# Side-chain changes in a minibinder against an Escherichia coli DUF4209 protein

The target is a DUF4209 domain-containing protein from Escherichia coli.

Target sequence: CGFIPDSKMALFSQALHFGFEYNFSASVHLLAPLLEDIIRKILYDQGEYSAIIDKNAKSTEVSISTLLDKPKAKEVFDENFLFELKMLLTNNIGSNLRNAVAHGLLDDDTASGGDVVYLWWRILRWVMLSVVIGHNEYQELKKAPVIEEPE

Starting binder sequence: PNFDSAEEAKEELMDIAMRYLKDEDSMTPRKMRDFFELLDQYKALGGRNFARVLFRHIKSILN

Folding the sequences together gives this model.
Amino acid sequence: CGFIPDSKMALFSQALHFGFEYNFSASVHLLAPLLEDIIRKILYDQGEYSAIIDKNAKSTEVSISTLLDKPKAKEVFDENFLFELKMLLTNNIGSNLRNAVAHGLLDDDTASGGDVVYLWWRILRWVMLSVVIGHNEYQELKKAPVIEEPE
Amino acid sequence: PNFDSAEEAKEELMDIAMRYLKDEDSMTPRKMRDFFELLDQYKALGGRNFARVLFRHIKSILN
């Protein structure tokens, strides 16, 4: 609950890879919209159906700021993680990285700034935690059939 | 600290990353800089694709 599903792990791994190559510009430009998409999907899958509503009308324009403020988000995500995402991605007093990426406002200096590197580390931790959750689900599936693999 | 092999650098990179990812340490600007300086050493010694190394390791520690 509140973690990246297996079906999206490769996308996050690809986005995070750029940080290991010091290309935080590429990383943040991939991470910001990817985070918005996955947060919508997580909330939808947890019962917040307004997170992904008919995309041909105004109801599909639910902003990342609105998504992070929904009561379901507080049930799904860790409180500190949610606060950090709000400050980094959406808060106009804070970094507002999602908006900066969407409108091409970042330059070479701001694309590799401390807030970008911090976001990168925080998402890396979230990916690690999501791998742990996926592993636990795999172990439970392996237990469900009583048949052991021959060696 | 200088390392003689990619494997030694990899072990230190893994230790730093895992302490942070397990919430056993904080990621200060100094620690972020130190990590990337070490990543430079790893790459200079022939190390590749640390992201893949890290993710494989995370999966392996769950057994």

All structures here are modeled, and every effect on binding is a computed estimate that no experiment has tested.

## The hydrophobic face and its edges

The first mutant combines F36M and D40S in helix 2 with F50D in helix 3, and scores far below the starting design, which remains the template. In the template, binder Phe36 lies against target Tyr22, Phe24 and Trp120, binder Asp40 hydrogen-bonds to target Tyr22, and binder Phe50 meets target Phe20. The mutant cannot be placed reliably. Removing two rings and putting a charge beside an aromatic patch probably both hurt, but the effects cannot be separated.

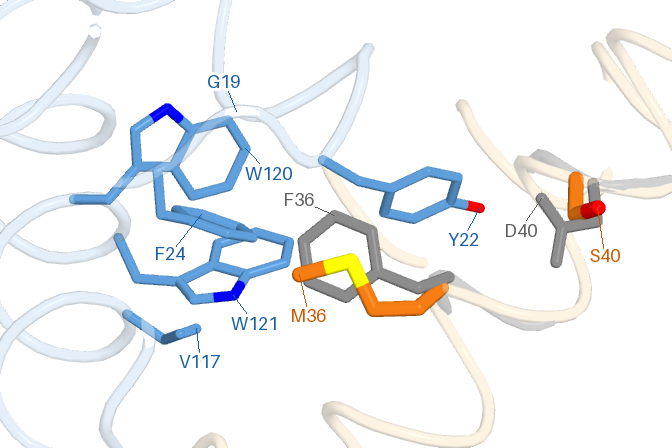
F36M and D40S, laid onto the template's pose near target Tyr22, Phe24, Trp120 and Trp121, with old side chains gray, new ones orange and target residues blue. Throughout, dashed lines are the polar contacts of just the one model drawn; the text counts only contacts that most of the models share.

With F55L in helix 3, computed binding goes down. Binder Phe55 rests on target Ser13, Leu16 and Leu124, whereas leucine only grazes target Ser13 and Val127. The smaller side chain seems to underfill the site, and new hydrogen bonds elsewhere do not compensate.

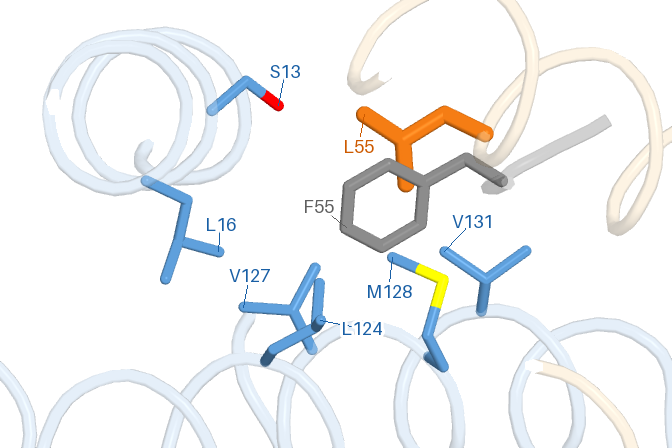
F55L among target Ser13, Leu16, Leu124 and Val127.

Together, L21I in helix 1, K43M in helix 2 and the loop change N49F are predicted to impair binding severely. Binder Leu21 originally contacts target Leu124, Arg125 and Met128, Lys43 hydrogen-bonds to the backbone of target Phe20, and Asn49 brushes target His17. No dependable pose emerges. Methionine cannot supply lysine's hydrogen bond and isoleucine may fit poorly, though neither change is isolated.

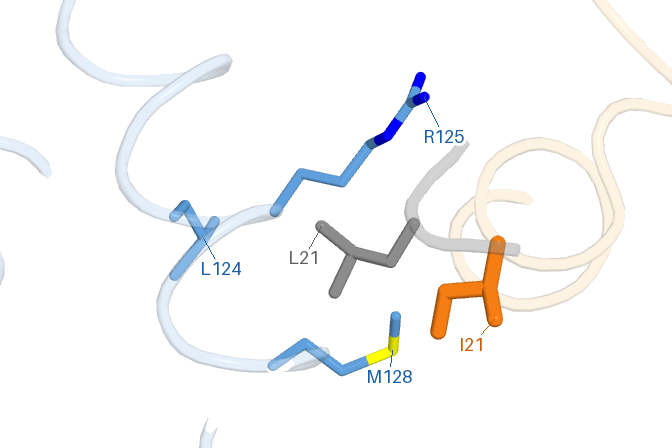
L21I, overlaid on the template's pose beside target Leu124, Arg125 and Met128.

The mutant joining F36H to the loop changes R48E and N49D is far inferior by the score. Of the replaced residues, only Phe36 has substantial contacts, and the new binding mode is uncertain. Polar histidine may suit the target's aromatic rings less well, or the added negative charge may disturb the loop.

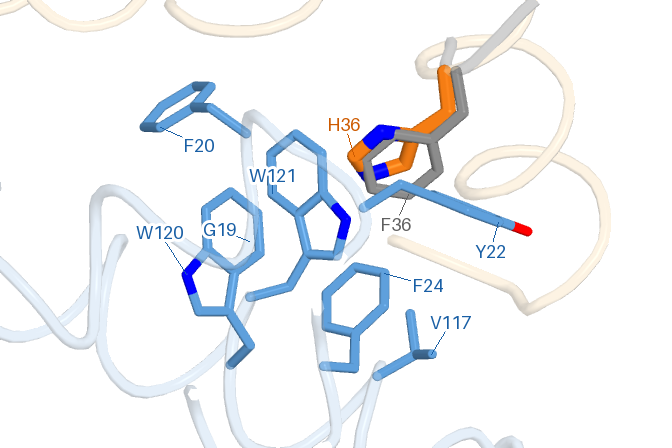
F36H with target Phe20, Tyr22, Phe24, Trp120 and Trp121.

K43Y alone is computed to be unfavorable. Tyrosine keeps the hydrogen bond to the backbone of target Phe20, while binder Leu62 loses contact with target Val132. Preserving that bond is apparently insufficient, perhaps because lysine's positive charge better suits the neighboring target Glu21.

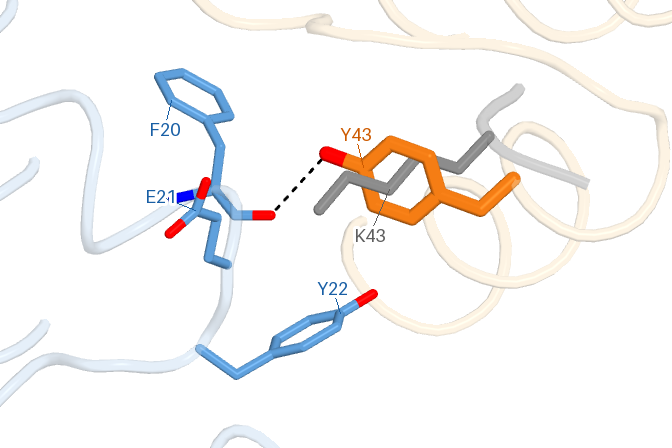
K43Y next to target Phe20, Glu21 and Tyr22.

## Helical positions flanking the interface

R52K, in helix 3, leaves computed binding essentially unchanged and is not adopted. Neither side chain engages the target consistently, and both are positively charged, which fits a neutral result.

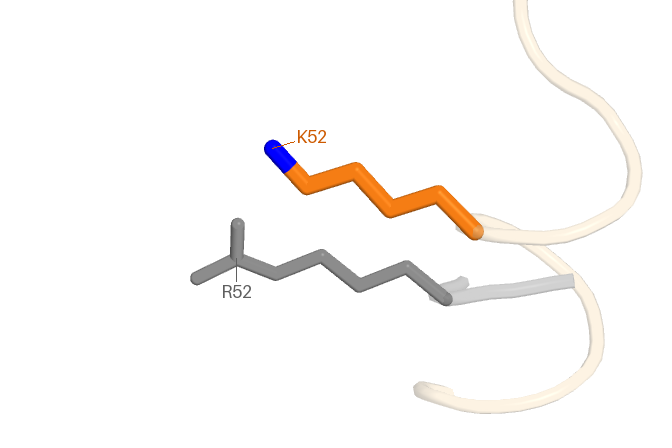
R52K, with no target residue near enough to draw.

E11Q, in helix 1, scores above the template and is carried forward. Neither glutamate nor glutamine holds a contact with the target, and the only difference elsewhere is that binder Leu62 parts from target Val132. The contacts do not explain the gain, although removing a negative charge might help indirectly.

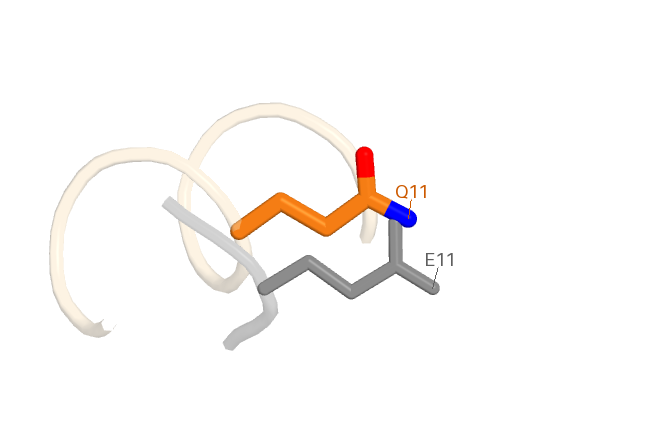
E11Q, with no target residue in range.

Made on the Gln11 template, I61V in helix 3 is inferior by the score. Position 61 has no lasting target contact in either form, while binder Phe36 and Leu62 gain contacts with target Trp120 and Val132, respectively. The cost may lie within the binder, since valine is smaller and less suited to a helix.

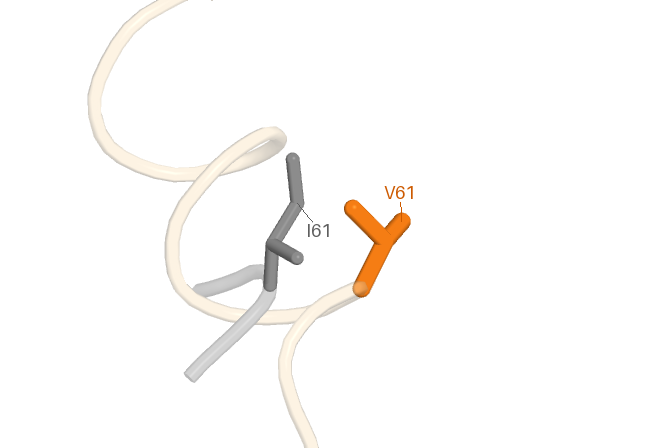
I61V, with no target residue close enough to show.

Computed binding falls steeply with L13A in helix 1. Binder Leu13 makes no persistent contact with the target, yet the alanine mutant has no well-defined pose. The leucine may support the binder's own core and so keep the contacting helices in place.

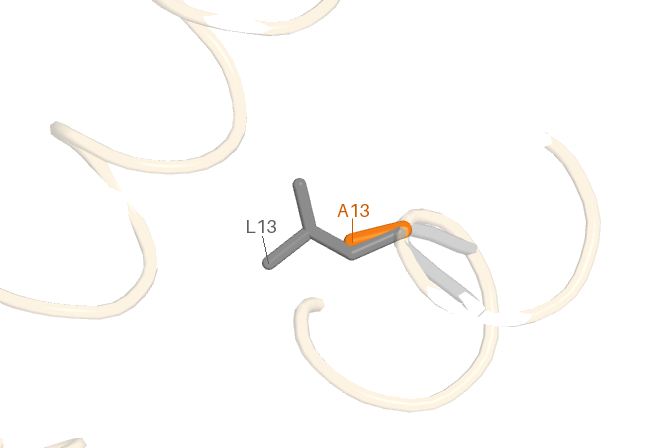
L13A, superimposed on the template's pose, with no target residue nearby.

R56Y, in helix 3, is computed to be strongly unfavorable. Neither residue touches the target steadily. Binder Ala51 and Leu54 lose their respective contacts with target His17 and Leu124, while binder Phe36 and Leu62 gain target Trp120 and Val132. Helix 3 may sit differently, but the size of the drop is unexplained.

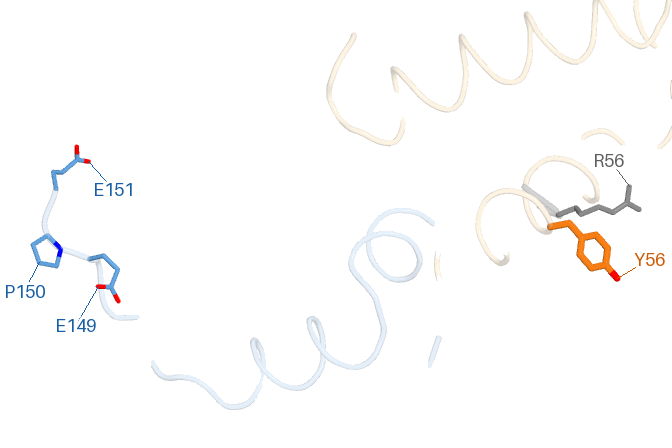
R56Y with target Glu149, Pro150 and Glu151.

## Around target Phe20, Trp121 and Arg125

F50Y, in helix 3, scores far below the template. Binder Phe50 is part of a nonpolar cluster around target Phe20, and adding just a hydroxyl leaves the complex without a reliable pose. The site seems intolerant of polarity, a reading that also fits the earlier mutant containing F50D.

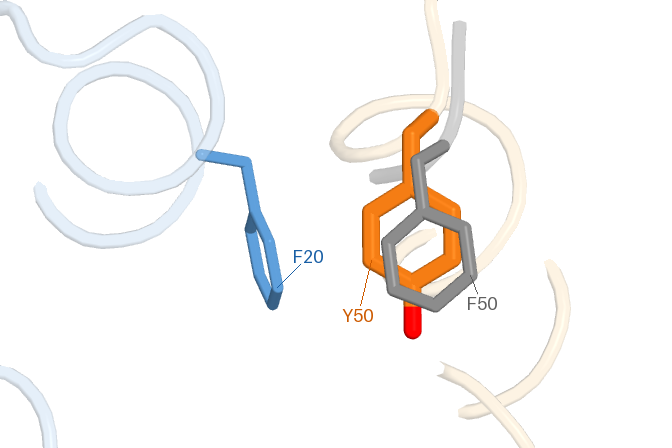
F50Y beside target Phe20.

K22E, Y42W and K59R, one in each helix, are together predicted to improve binding, and all three enter the template. Binder position 22 trades a faint contact with target Met128 for one with Arg125. Trp42, like the tyrosine before it, has no stable target contact, and Arg59 newly skims target Asp6 and Val131.

Elsewhere, the backbones of binder Tyr20 and Leu21 gain hydrogen bonds to target Arg125, and Tyr20 gains one to the backbone of target Trp121. Binder Asp23 loses its salt bridge to target Arg125, and Leu21 its packing against target Leu124 and Arg125. The new bonds and better-matched charges may account for the gain, but no single change can be credited.

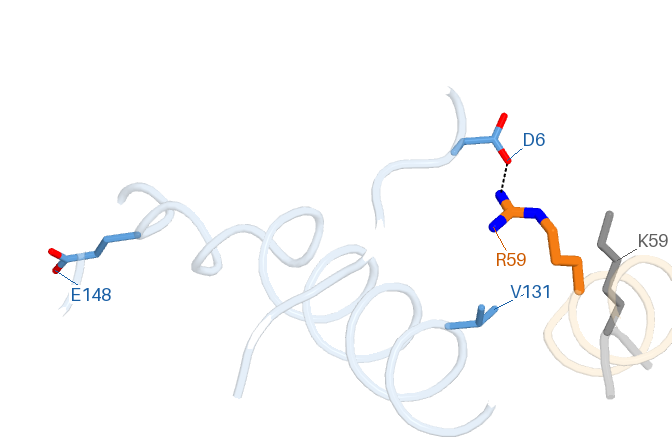
K59R with target Asp6, Val131 and Glu148.

On this new template, L21E in helix 1 sends computed binding sharply down. Binder Leu21 nestles against target Met128 and Leu129, with its backbone bonded to Arg125, whereas glutamate only just reaches that arginine. The pose shifts, separating binder Tyr20 from target Trp121 and breaking the salt bridge from binder Glu24 to target Arg122. Despite the nearby positive charge, the position appears to need a nonpolar side chain.

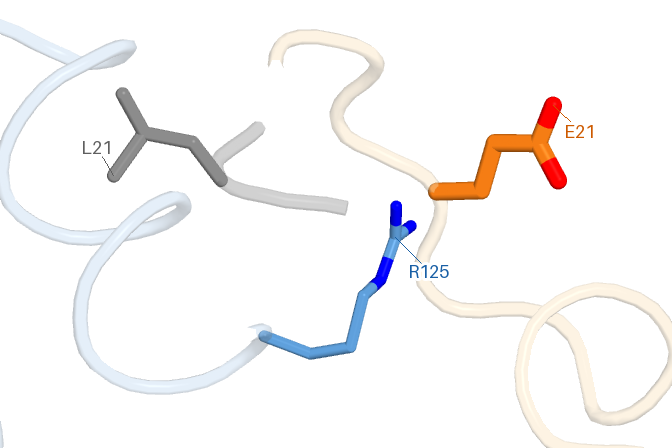
L21E near target Arg125, with the old binder laid onto the new pose.

Combining the loop change E24R with M32E and K43Q in helix 2 is predicted to impair binding greatly. In the template, binder Glu24 forms salt bridges with target Arg122 and Arg125, and binder Met32 lies on target Leu106, Tyr118 and Trp121. Binder Lys43 pairs with target Glu21 in addition to its backbone bond. The mutant's placement is uncertain, and charge repulsion, a carboxylate on a hydrophobic surface and lost ion pairs could each contribute.

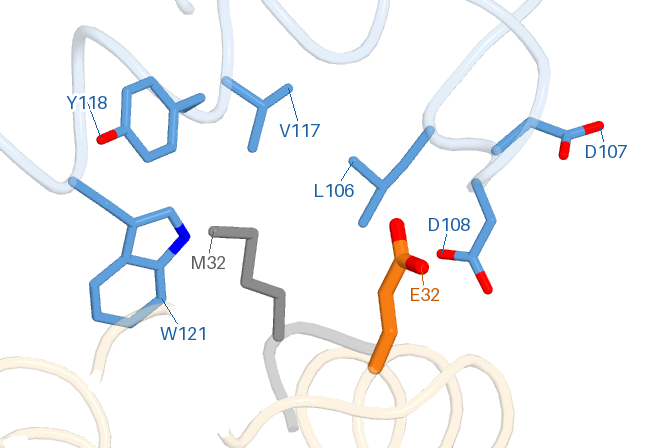
M32E, laid onto the template's pose near target Leu106, Val117, Tyr118 and Trp121.

## The periphery of the interface

The helix 1 mutant M14N is superior by the score and becomes the template. Neither side chain has a sustained target contact. Binder Glu24 gains a hydrogen bond to target Asn80, while binder Leu54 loses target Met128, and binder Ile58 and Leu62 lose target Val131. The benefit is presumably indirect, as these mixed shifts give no clear cause.

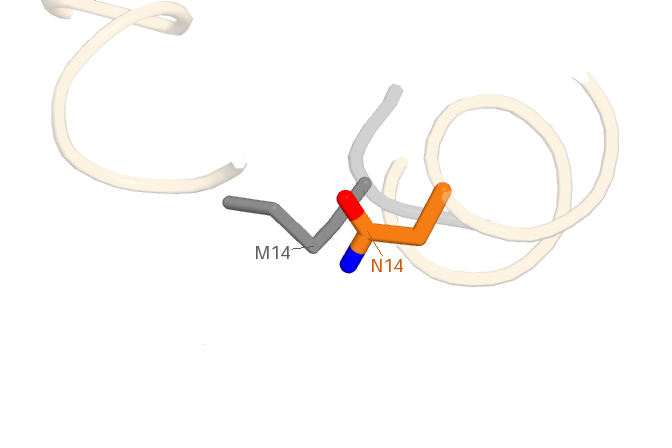
M14N, with no target residue within drawing distance.

R48T, in the loop before helix 3, is computed to be highly unfavorable. Binder Arg48 has no regular partner on the target, yet the threonine mutant cannot be positioned with confidence. The arginine may help shape the loop, which would also agree with the earlier mutant containing R48E.

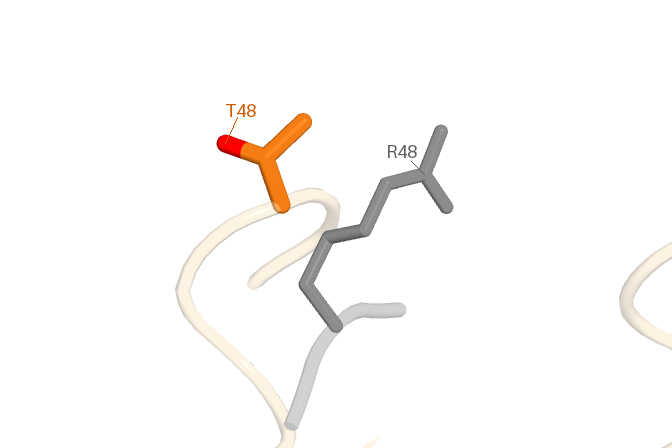
R48T, overlaid on the template's pose, with no target residue nearby.

## The interface as a whole

The best design carries E11Q, M14N, K22E, Y42W and K59R. It scores far above the starting design, and its interface is predicted with confidence.

Final binder sequence: PNFDSAEEAKQELNDIAMRYLEDEDSMTPRKMRDFFELLDQWKALGGRNFARVLFRHIRSILN

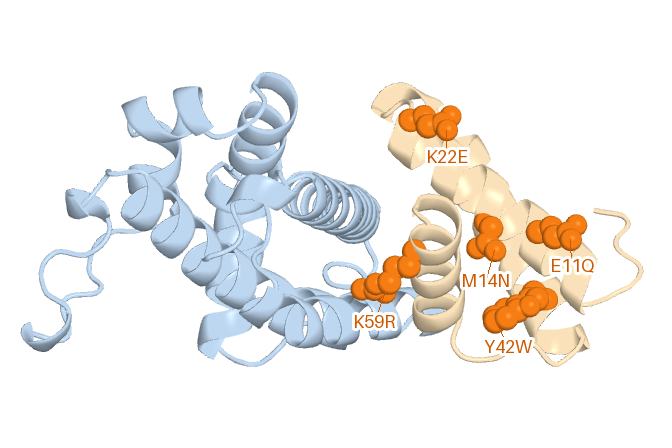
The final complex, with the target pale blue, the binder pale orange and the side chains that differ from the start as orange spheres.

The predictions favor a broad hydrophobic face on the binder. Phe35, Phe36, Leu39, Phe50 and Ala51 cover the patch around target Phe20 and Tyr22, while binder Tyr20, Met27 and Met32 gather around target Trp121. Binder Leu21, Phe55, Ile58 and Leu62 follow the target's helical surface from Leu124 to His135. Single changes support phenylalanine over tyrosine at binder position 50, phenylalanine over leucine at 55, and leucine over glutamate at 21.

At the rim, the models favor complementary polar groups: binder Glu24 facing target Arg122 and Arg125, binder Asp40 bonded to target Tyr22, and binder Lys43 reaching target Glu21 and the Phe20 backbone. Of these, only Lys43 is changed in isolation.

The predictions argue against shrinking the hydrophobic contacts or making them polar, and against replacing binder Leu13, Arg48, Arg56 or Ile61 merely because they lack steady target contacts. Every computed gain here comes from other positions with little or no direct contact, while the central hydrophobic residues are retained.